The target is the flagellar secretion chaperone FliS from Eubacteriales.

Target sequence: MLANQGYAAYANNKIMTASPAELTLMLYDGAIKFANLAIEGIDANDIQKAHNNIMKVQRIIEEFQSTLDHKYPVAKDFDEVYNYLLMRLREANIKKDKEIMEEVLKHLRTMRDTWKEVMRTAHASR

Starting minibinder sequence: DDEDEDERRRRRLRELIFIFSLYRLFLELFGDVLDDDGDEEDEDDREFVARFNDVFVASAESVLSQ

Predicted complex (target, then binder):
């Protein structure tokens, strides 16, 4: 429920002050790619492909969580969202459940699109 | 003023550490692409890797020129 509006405000504050925002955007693109590869692995009953790619998604989310800037009060809310996603990823990996992976993928796309839009708006502002 | 210069230097250092942490994560996740001989999917991955490297270099140069 929190995701888009709270995340956009957080991203805007962070992007307005940081030059590496494009690296973060590209890591979202990577996470989306790995989530899609994990789903392919599940569909093909390729357990190692599914496992390896779910772990890659987890690593990216762990990095985003560990680098949250807690001077912004909404970072606590993102910490909760990241904990939720990590829990779902662990469950998806245990069960090889692609419906859970599709849920995670939707969240990743929303976060990536929000980050990209804030970057576009920040670039256009003077 | 020496205090202002120290603060700018510390800020640049923190930004560089962050940028390098993202790059290290990137190498961990995409290291397989660097070793493959390539097929059509590998070409998309190679382009992604090349672009990530370009953005990383540009970001590091931007921080150092502050």
């Amino acid at each position: 429920m929190l995701a888009n509006q709270g995340y956009a405000a957080y991203a805007n504050n962070k992007i307005m002050t940081a030059s590496p925002a494009e690296l973060t955007l590209m890591l979202y693109d990577g996470a989306i790619k790995f989530a899609n590869l994990a789903i392919e692995g599940i569909d093909a009953n390729d357990i190692q492909k599914a496992h390896n790619n779910i772990m890659k998604v987890q690593r990216i989310i762990e990095e985003f969580q560990s680098t949250l800037d807690h001077k912004y009060p909404v970072a606590k809310d993102f910490d909760e969202v990241y904990n939720y996603l990590l829990m779902r990823l662990r469950e998806a990996n245990i069960k090889k459940d692609k419906e859970i992976m599709e849920e995670v993928l939707k969240h990743l796309r929303t976060m990536r699109d929000t980050w990209k839009e804030v970057m576009r708006t920040a670039h256009a502002s003077r | 003023d020496d205090e202002d210069e120290d603060e700018r230097r510390r800020r640049r250092l923190r930004e560089l550490i962050f940028i390098f942490s993202l790059y290290r994560l990137f190498l961990e996740l995409f290291g397989d692409v660097l070793d493959d001989d390539g097929d059509e999917e590998d070409e998309d991955d190679r382009e992604f890797v090349a672009r990530f490297n370009d953005v990383f270099v540009a970001s590091a140069e931007s921080v150092l020129s502050q």

All structures and binding changes described here are computed predictions, with nothing measured in the lab.

## Step 1: F18M and E28Q

Together, F18M and E28Q are expected to make little difference, so the starting design remains the current lead. In the binder's first helix, Phe18 rests against target Pro20 and Thr67, while Glu28 forms a salt bridge with target Arg59. The mutations remove a ring and a negative charge, but the variant's placement is too uncertain to show what replaces those contacts.

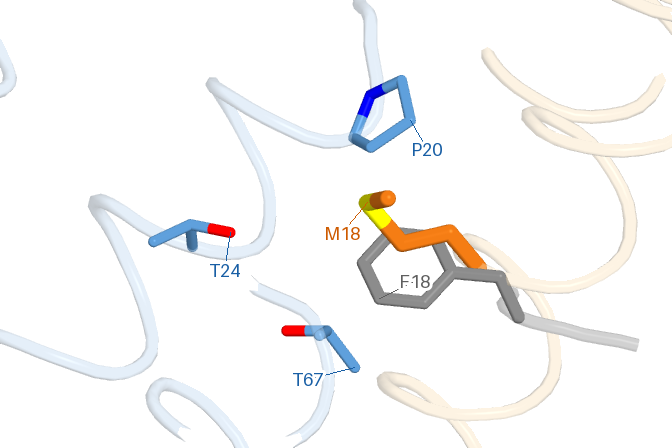
F18M near target Pro20, Thr24 and Thr67, with the old side chain gray, the new one orange and target residues blue. These views use one predicted model apiece and draw its polar contacts as dashes; some don't hold up in repeat predictions, and the text doesn't count them.

## Step 2: R51N

R51N leaves predicted binding about where it was and is dropped. Arg51, in the binder's second helix, lies against target Met26. Asparagine is shorter and uncharged, and the model cannot reliably say whether it reaches that far.

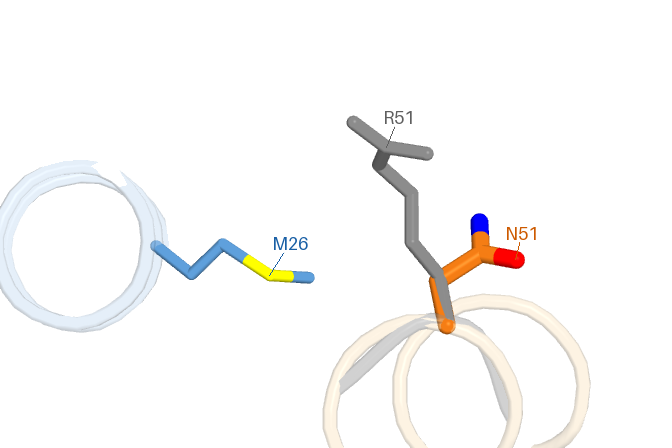
R51N beside target Met26.

## Step 3: E28D and F48L

The pair E28D and F48L is expected to hurt, so the lead stands. Aspartate keeps binder Glu28's charge with less reach toward target Arg59, and leucine offers target Met26 less surface than binder Phe48 does. Either could be costly, though no dependable structure supports one explanation over the other.

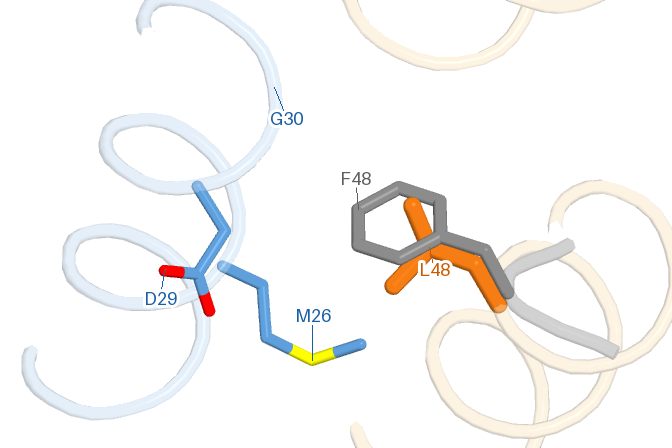
F48L near target Met26, Asp29 and Gly30.

## Step 4: F18I

F18I is predicted to be roughly neutral and is not kept. Isoleucine's own contacts are uncertain, but as another hydrophobic side chain it may stand in for the ring against target Pro20 and Thr67.

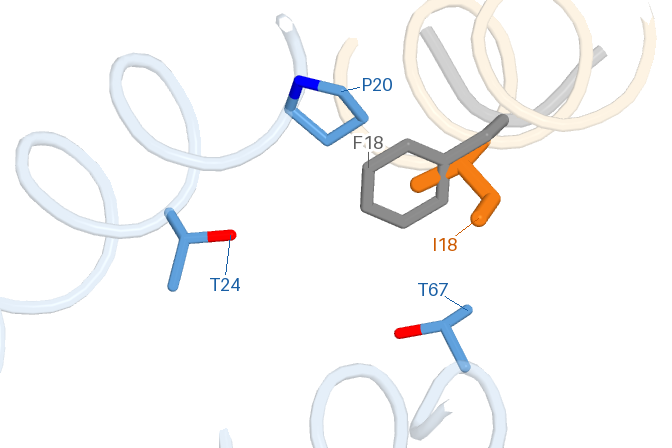
F18I near target Pro20, Thr24 and Thr67.

## Step 5: I19R

No real change is expected from I19R, and the lead keeps Ile19. Both side chains lie against target Pro20 and Leu23, suggesting that arginine's long carbon stem can do isoleucine's job. The arginine adds a hydrogen bond to the backbone of target Ala18, and binder Phe48 picks up target Asp29, without any predicted benefit.

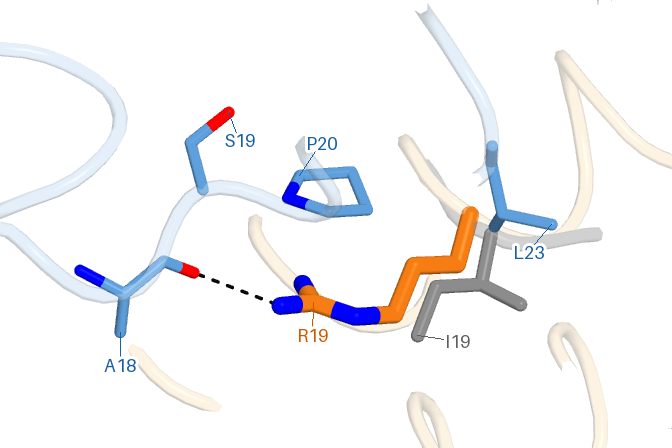
I19R with target Ala18, Ser19, Pro20 and Leu23.

## Step 6: F26V

F26V is expected to help, and this variant becomes the current lead. Phe26, in the binder's first helix, has no consistent target contact, while valine just grazes target Leu27. Elsewhere, binder Glu28 settles against target Arg59, and binder Phe52 loses contact with target Leu27. Removing a bulky ring may let the helices seat differently.

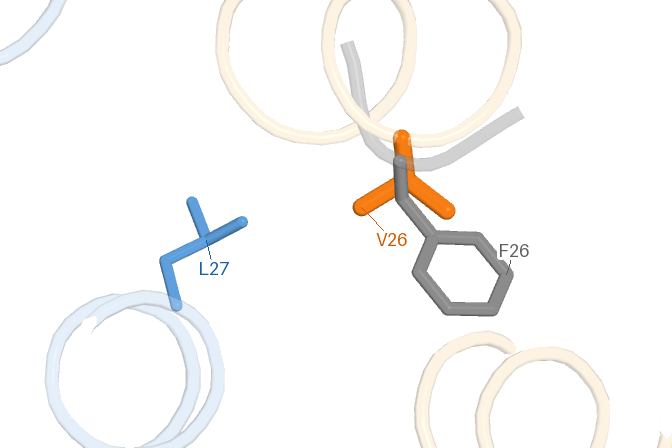
F26V beside target Leu27.

## Step 7: F18Y and L25Y

Combining F18Y with L25Y is expected to hurt badly, and both are discarded. In the lead, Phe18 touches target Thr67, and Leu25 nestles among target Leu27, Arg59, Ile60 and Glu63. A large ring with a polar tip may not fit that second site, but the variant cannot be placed reliably and either tyrosine could contribute.

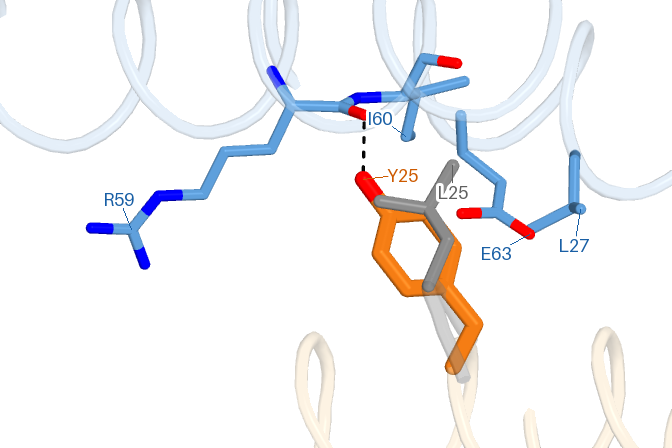
L25Y among target Leu27, Arg59, Ile60 and Glu63.

## Step 8: R14P and D45N

R14P with D45N is predicted to hurt, leaving the lead unchanged. Replacing binder Arg14 removes a positive charge near target Lys71, but proline tends to disrupt helices. Asparagine, being neutral, cannot keep binder Asp45's salt bridge to target Lys33. Both are plausible costs, though the new geometry is unclear.

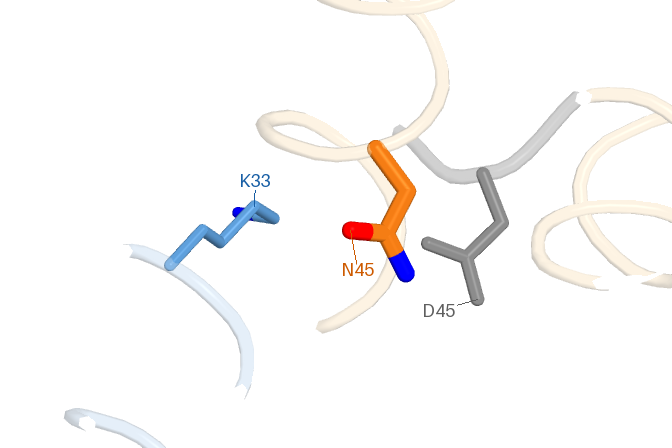
D45N beside target Lys33.

## Step 9: F18K and R51I

F18K and R51I are expected to hurt as a pair and are set aside. The first puts a charge where a ring meets target Thr67. The second puts a branched residue, less suited to helices, where arginine meets target Met26. Without a trustworthy model of the complex, the cause stays open.

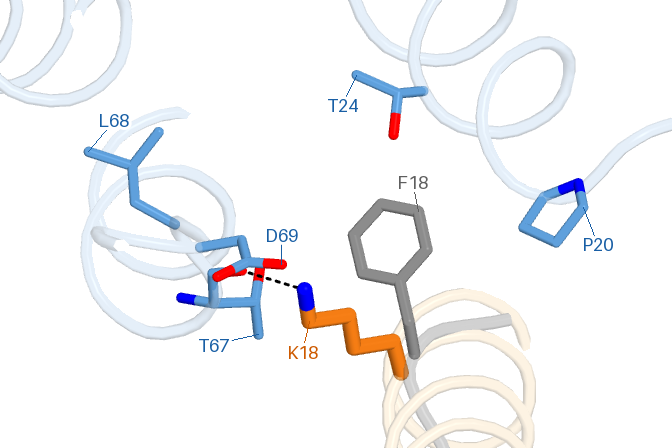
F18K near target Pro20, Thr24, Thr67, Leu68 and Asp69.

## Step 10: F18I and V26A

For F18I plus V26A, the prediction is that they hurt, so neither is kept. Both shrink binder side chains, one touching target Thr67 and the other skimming target Leu27, and the new contacts are uncertain. F18I was neutral in step 4, which hints that alanine is too small, although that test used an earlier lead.

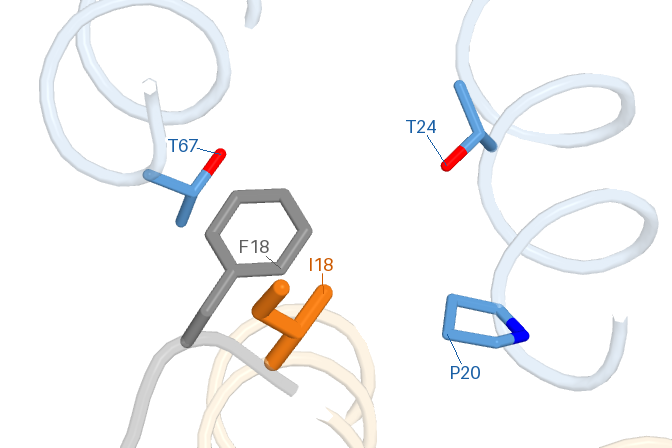
F18I with target Pro20, Thr24 and Thr67.

## Step 11: L13R and D32N

L13R and D32N are expected to help, and both join the current lead. Neither of these first-helix positions holds a lasting contact with the target before or after, so contacts do not explain the gain. Both mutations make a very acidic binder less negative, which might matter.

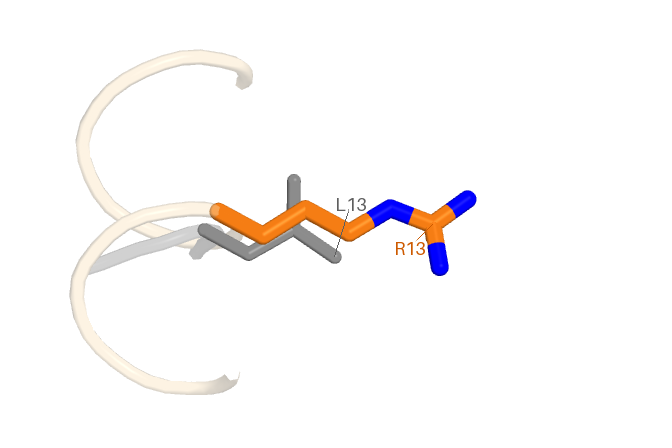
L13R, with no target residue close enough to draw.

## Step 12: S59T

S59T is expected neither to help nor to hurt, so the lead keeps serine. Ser59, in the binder's second helix, touches target Ser19 and Pro20 and hydrogen bonds to the former's backbone. Threonine, with its extra methyl group, lies against target Pro20 and Leu23 but lacks that bond, perhaps an even trade.

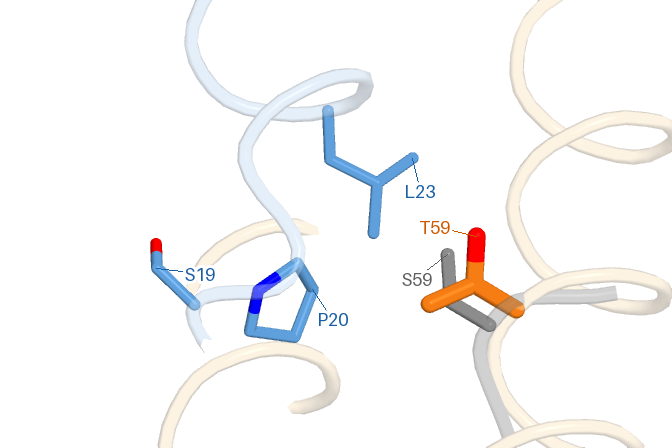
S59T with target Ser19, Pro20 and Leu23.

## Step 13: L22I and D45E

L22I and D45E together are predicted to hurt a great deal and are rejected. Binder Leu22 sits against target Leu23 and Leu27, and binder Asp45 pairs with target Lys33. The mutations preserve hydrophobicity and charge while changing branching and length, so shape probably matters at one or both sites. The variant yields no reliable bound structure to say which.

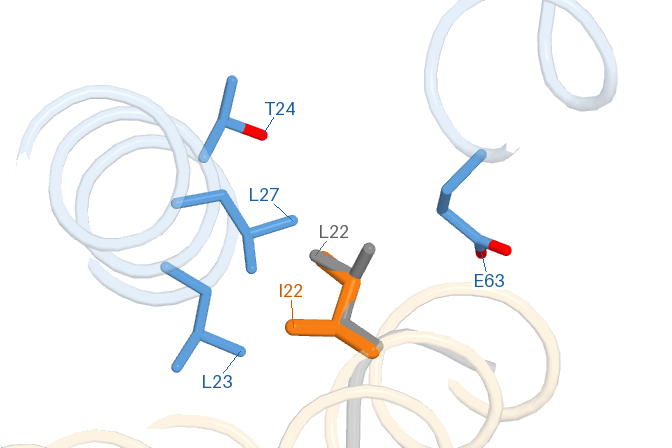
L22I near target Leu23, Thr24, Leu27 and Glu63.

## Step 14: S62N and V63I

S62N plus V63I is expected to help and gives a new current lead. Binder position 62 has no stable contact in either form at this step. At binder position 63, valine brushes target Pro20, and the larger isoleucine also brushes target Ser19. Meanwhile, binder Leu29 loses its backbone hydrogen bond to target Lys56. These small shifts do not clearly account for the gain.

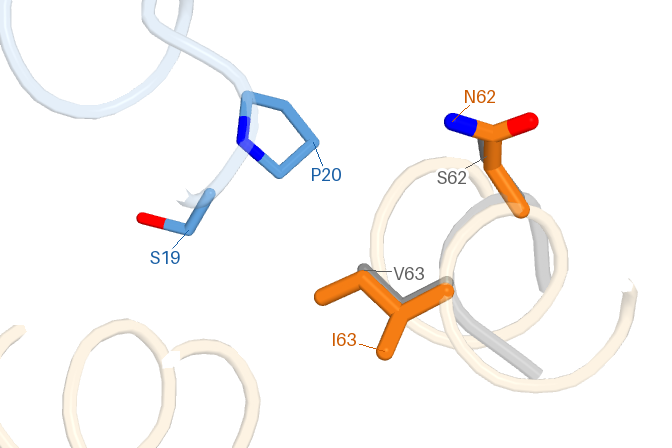
V63I and S62N near target Ser19 and Pro20.

## Step 15: F30Y and S59T

Paired, F30Y and S59T are predicted to help, and both carry forward. Binder Tyr30 keeps phenylalanine's contact with target Phe34 while adding a hydroxyl. Binder Ser59 now only grazes target Pro20 and Leu23, whereas threonine rests on both and on target Ser19. Binder Glu15 also gains contact with target Pro20. Closer packing there may contribute, but S59T alone was neutral on an earlier lead, so neither mutation can take the credit.

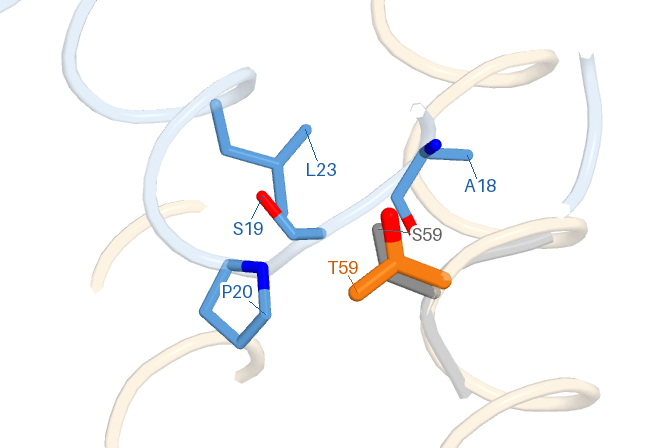
S59T with target Ala18, Ser19, Pro20 and Leu23.

## Step 16: Y30F and D44E

Y30F with D44E is expected to hurt, so the lead retains Tyr30 and Asp44. The contacts offer no explanation: either ring meets target Phe34, and either acid only skims target Lys33. The result is consistent with a useful tyrosine hydroxyl, but the longer acid could also be responsible.

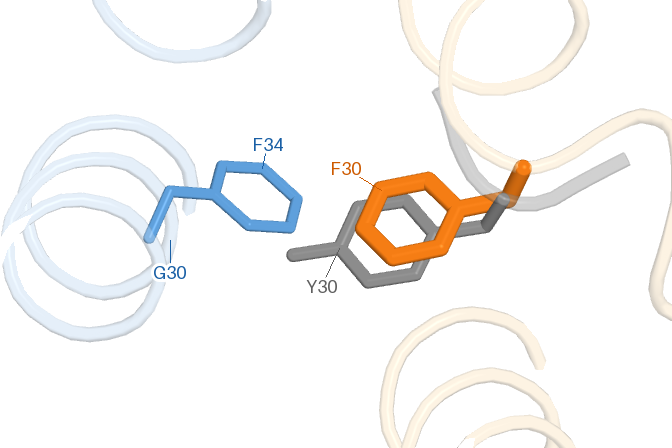
Y30F beside target Gly30 and Phe34.

## Step 17: D39S and E41Y

D39S and E41Y, both in the binder's loop, are expected to help and enter the current lead. Position 39 makes no regular target contact either way. Binder Glu41 lightly touches target Lys33 and Leu37, while tyrosine grazes target Lys56 instead. Binder Asp42 gains a salt bridge to target Lys33, and binder Thr59 loses contact with target Leu23. Shedding two negative charges may let this acidic loop rearrange toward the lysine.

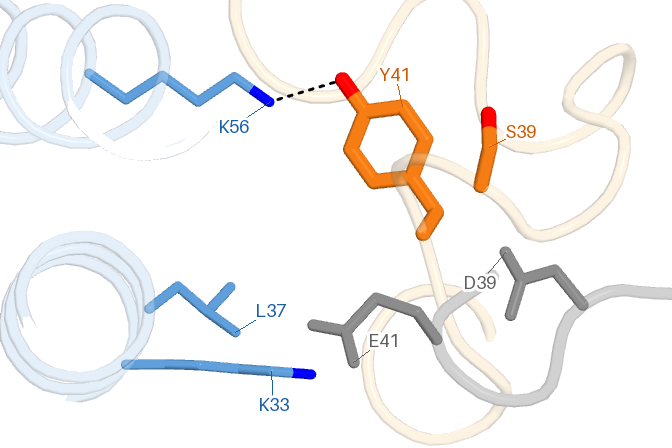
E41Y and D39S near target Lys33, Leu37 and Lys56.

## Step 18: Y41E and T59E

Y41E and T59E are expected to hurt severely, and neither is adopted. Binder residue 41 loses its faint contact with target Lys56, and the bridge from binder Asp42 to target Lys33 disappears. Binder Glu59 still meets target Ser19 and Pro20, but brings a charge to a largely nonpolar patch. Either effect could underlie the drop.

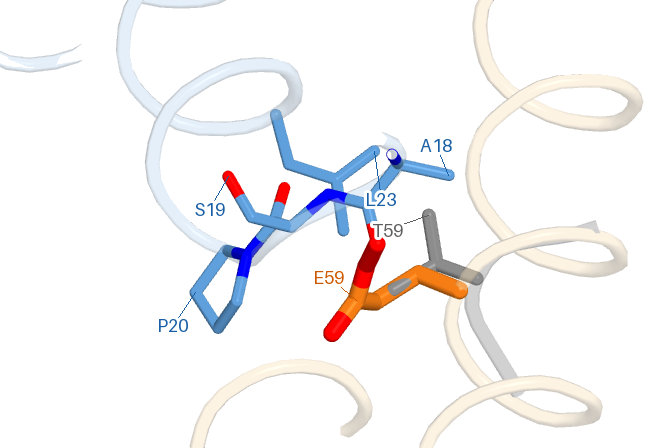
T59E with target Ala18, Ser19, Pro20 and Leu23.

## What the predictions favor

The best design is the lead from step 17, which carries L13R, F26V, F30Y, D32N, D39S, E41Y, S59T, S62N and V63I. It is predicted to bind far better than the start, and its interface is modelled with confidence.

Final sequence: DDEDEDERRRRRRRELIFIFSLYRLVLELYGNVLDDDGSEYDEDDREFVARFNDVFVATAENILSQ

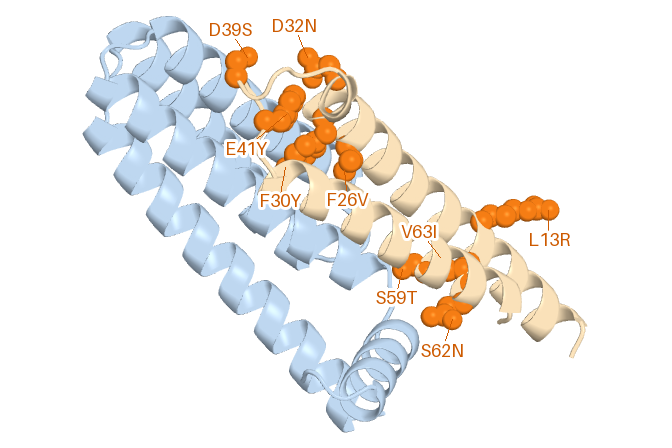
The final complex, with the target pale blue, the binder pale orange and side chains that differ from the start as orange spheres.

The predictions favor a hydrophobic face built from both binder helices. On the first, Phe18, Ile19, Leu22, Leu25, Leu29 and Tyr30 cover a strip running from target Pro20 through Leu23, Leu27 and Ile60 to Phe34. On the second, Phe48, Phe52, Val55 and Phe56 together cover target Leu23 and Met26, while the small, uncharged Thr59 meets target Ser19 and Pro20. Valine is favored over phenylalanine at binder position 26, the only gain traced to a single mutation.

Around that core, the final model pairs binder acids with target bases: Glu28 with Arg59, Glu40 with Lys56, and Asp42 and Asp45 with Lys33. Binder Arg51 pairs with target Glu22, and binder Ser21 and Asn62 hydrogen bond to target Glu63 and the Ala18 backbone, respectively.

The largest predicted losses come from F18Y with L25Y, L22I with D45E, and Y41E with T59E. Because these are pairs, the advice is tentative: keep leucine at binder positions 22 and 25, keep aspartate at 45, and avoid a negative charge at 59.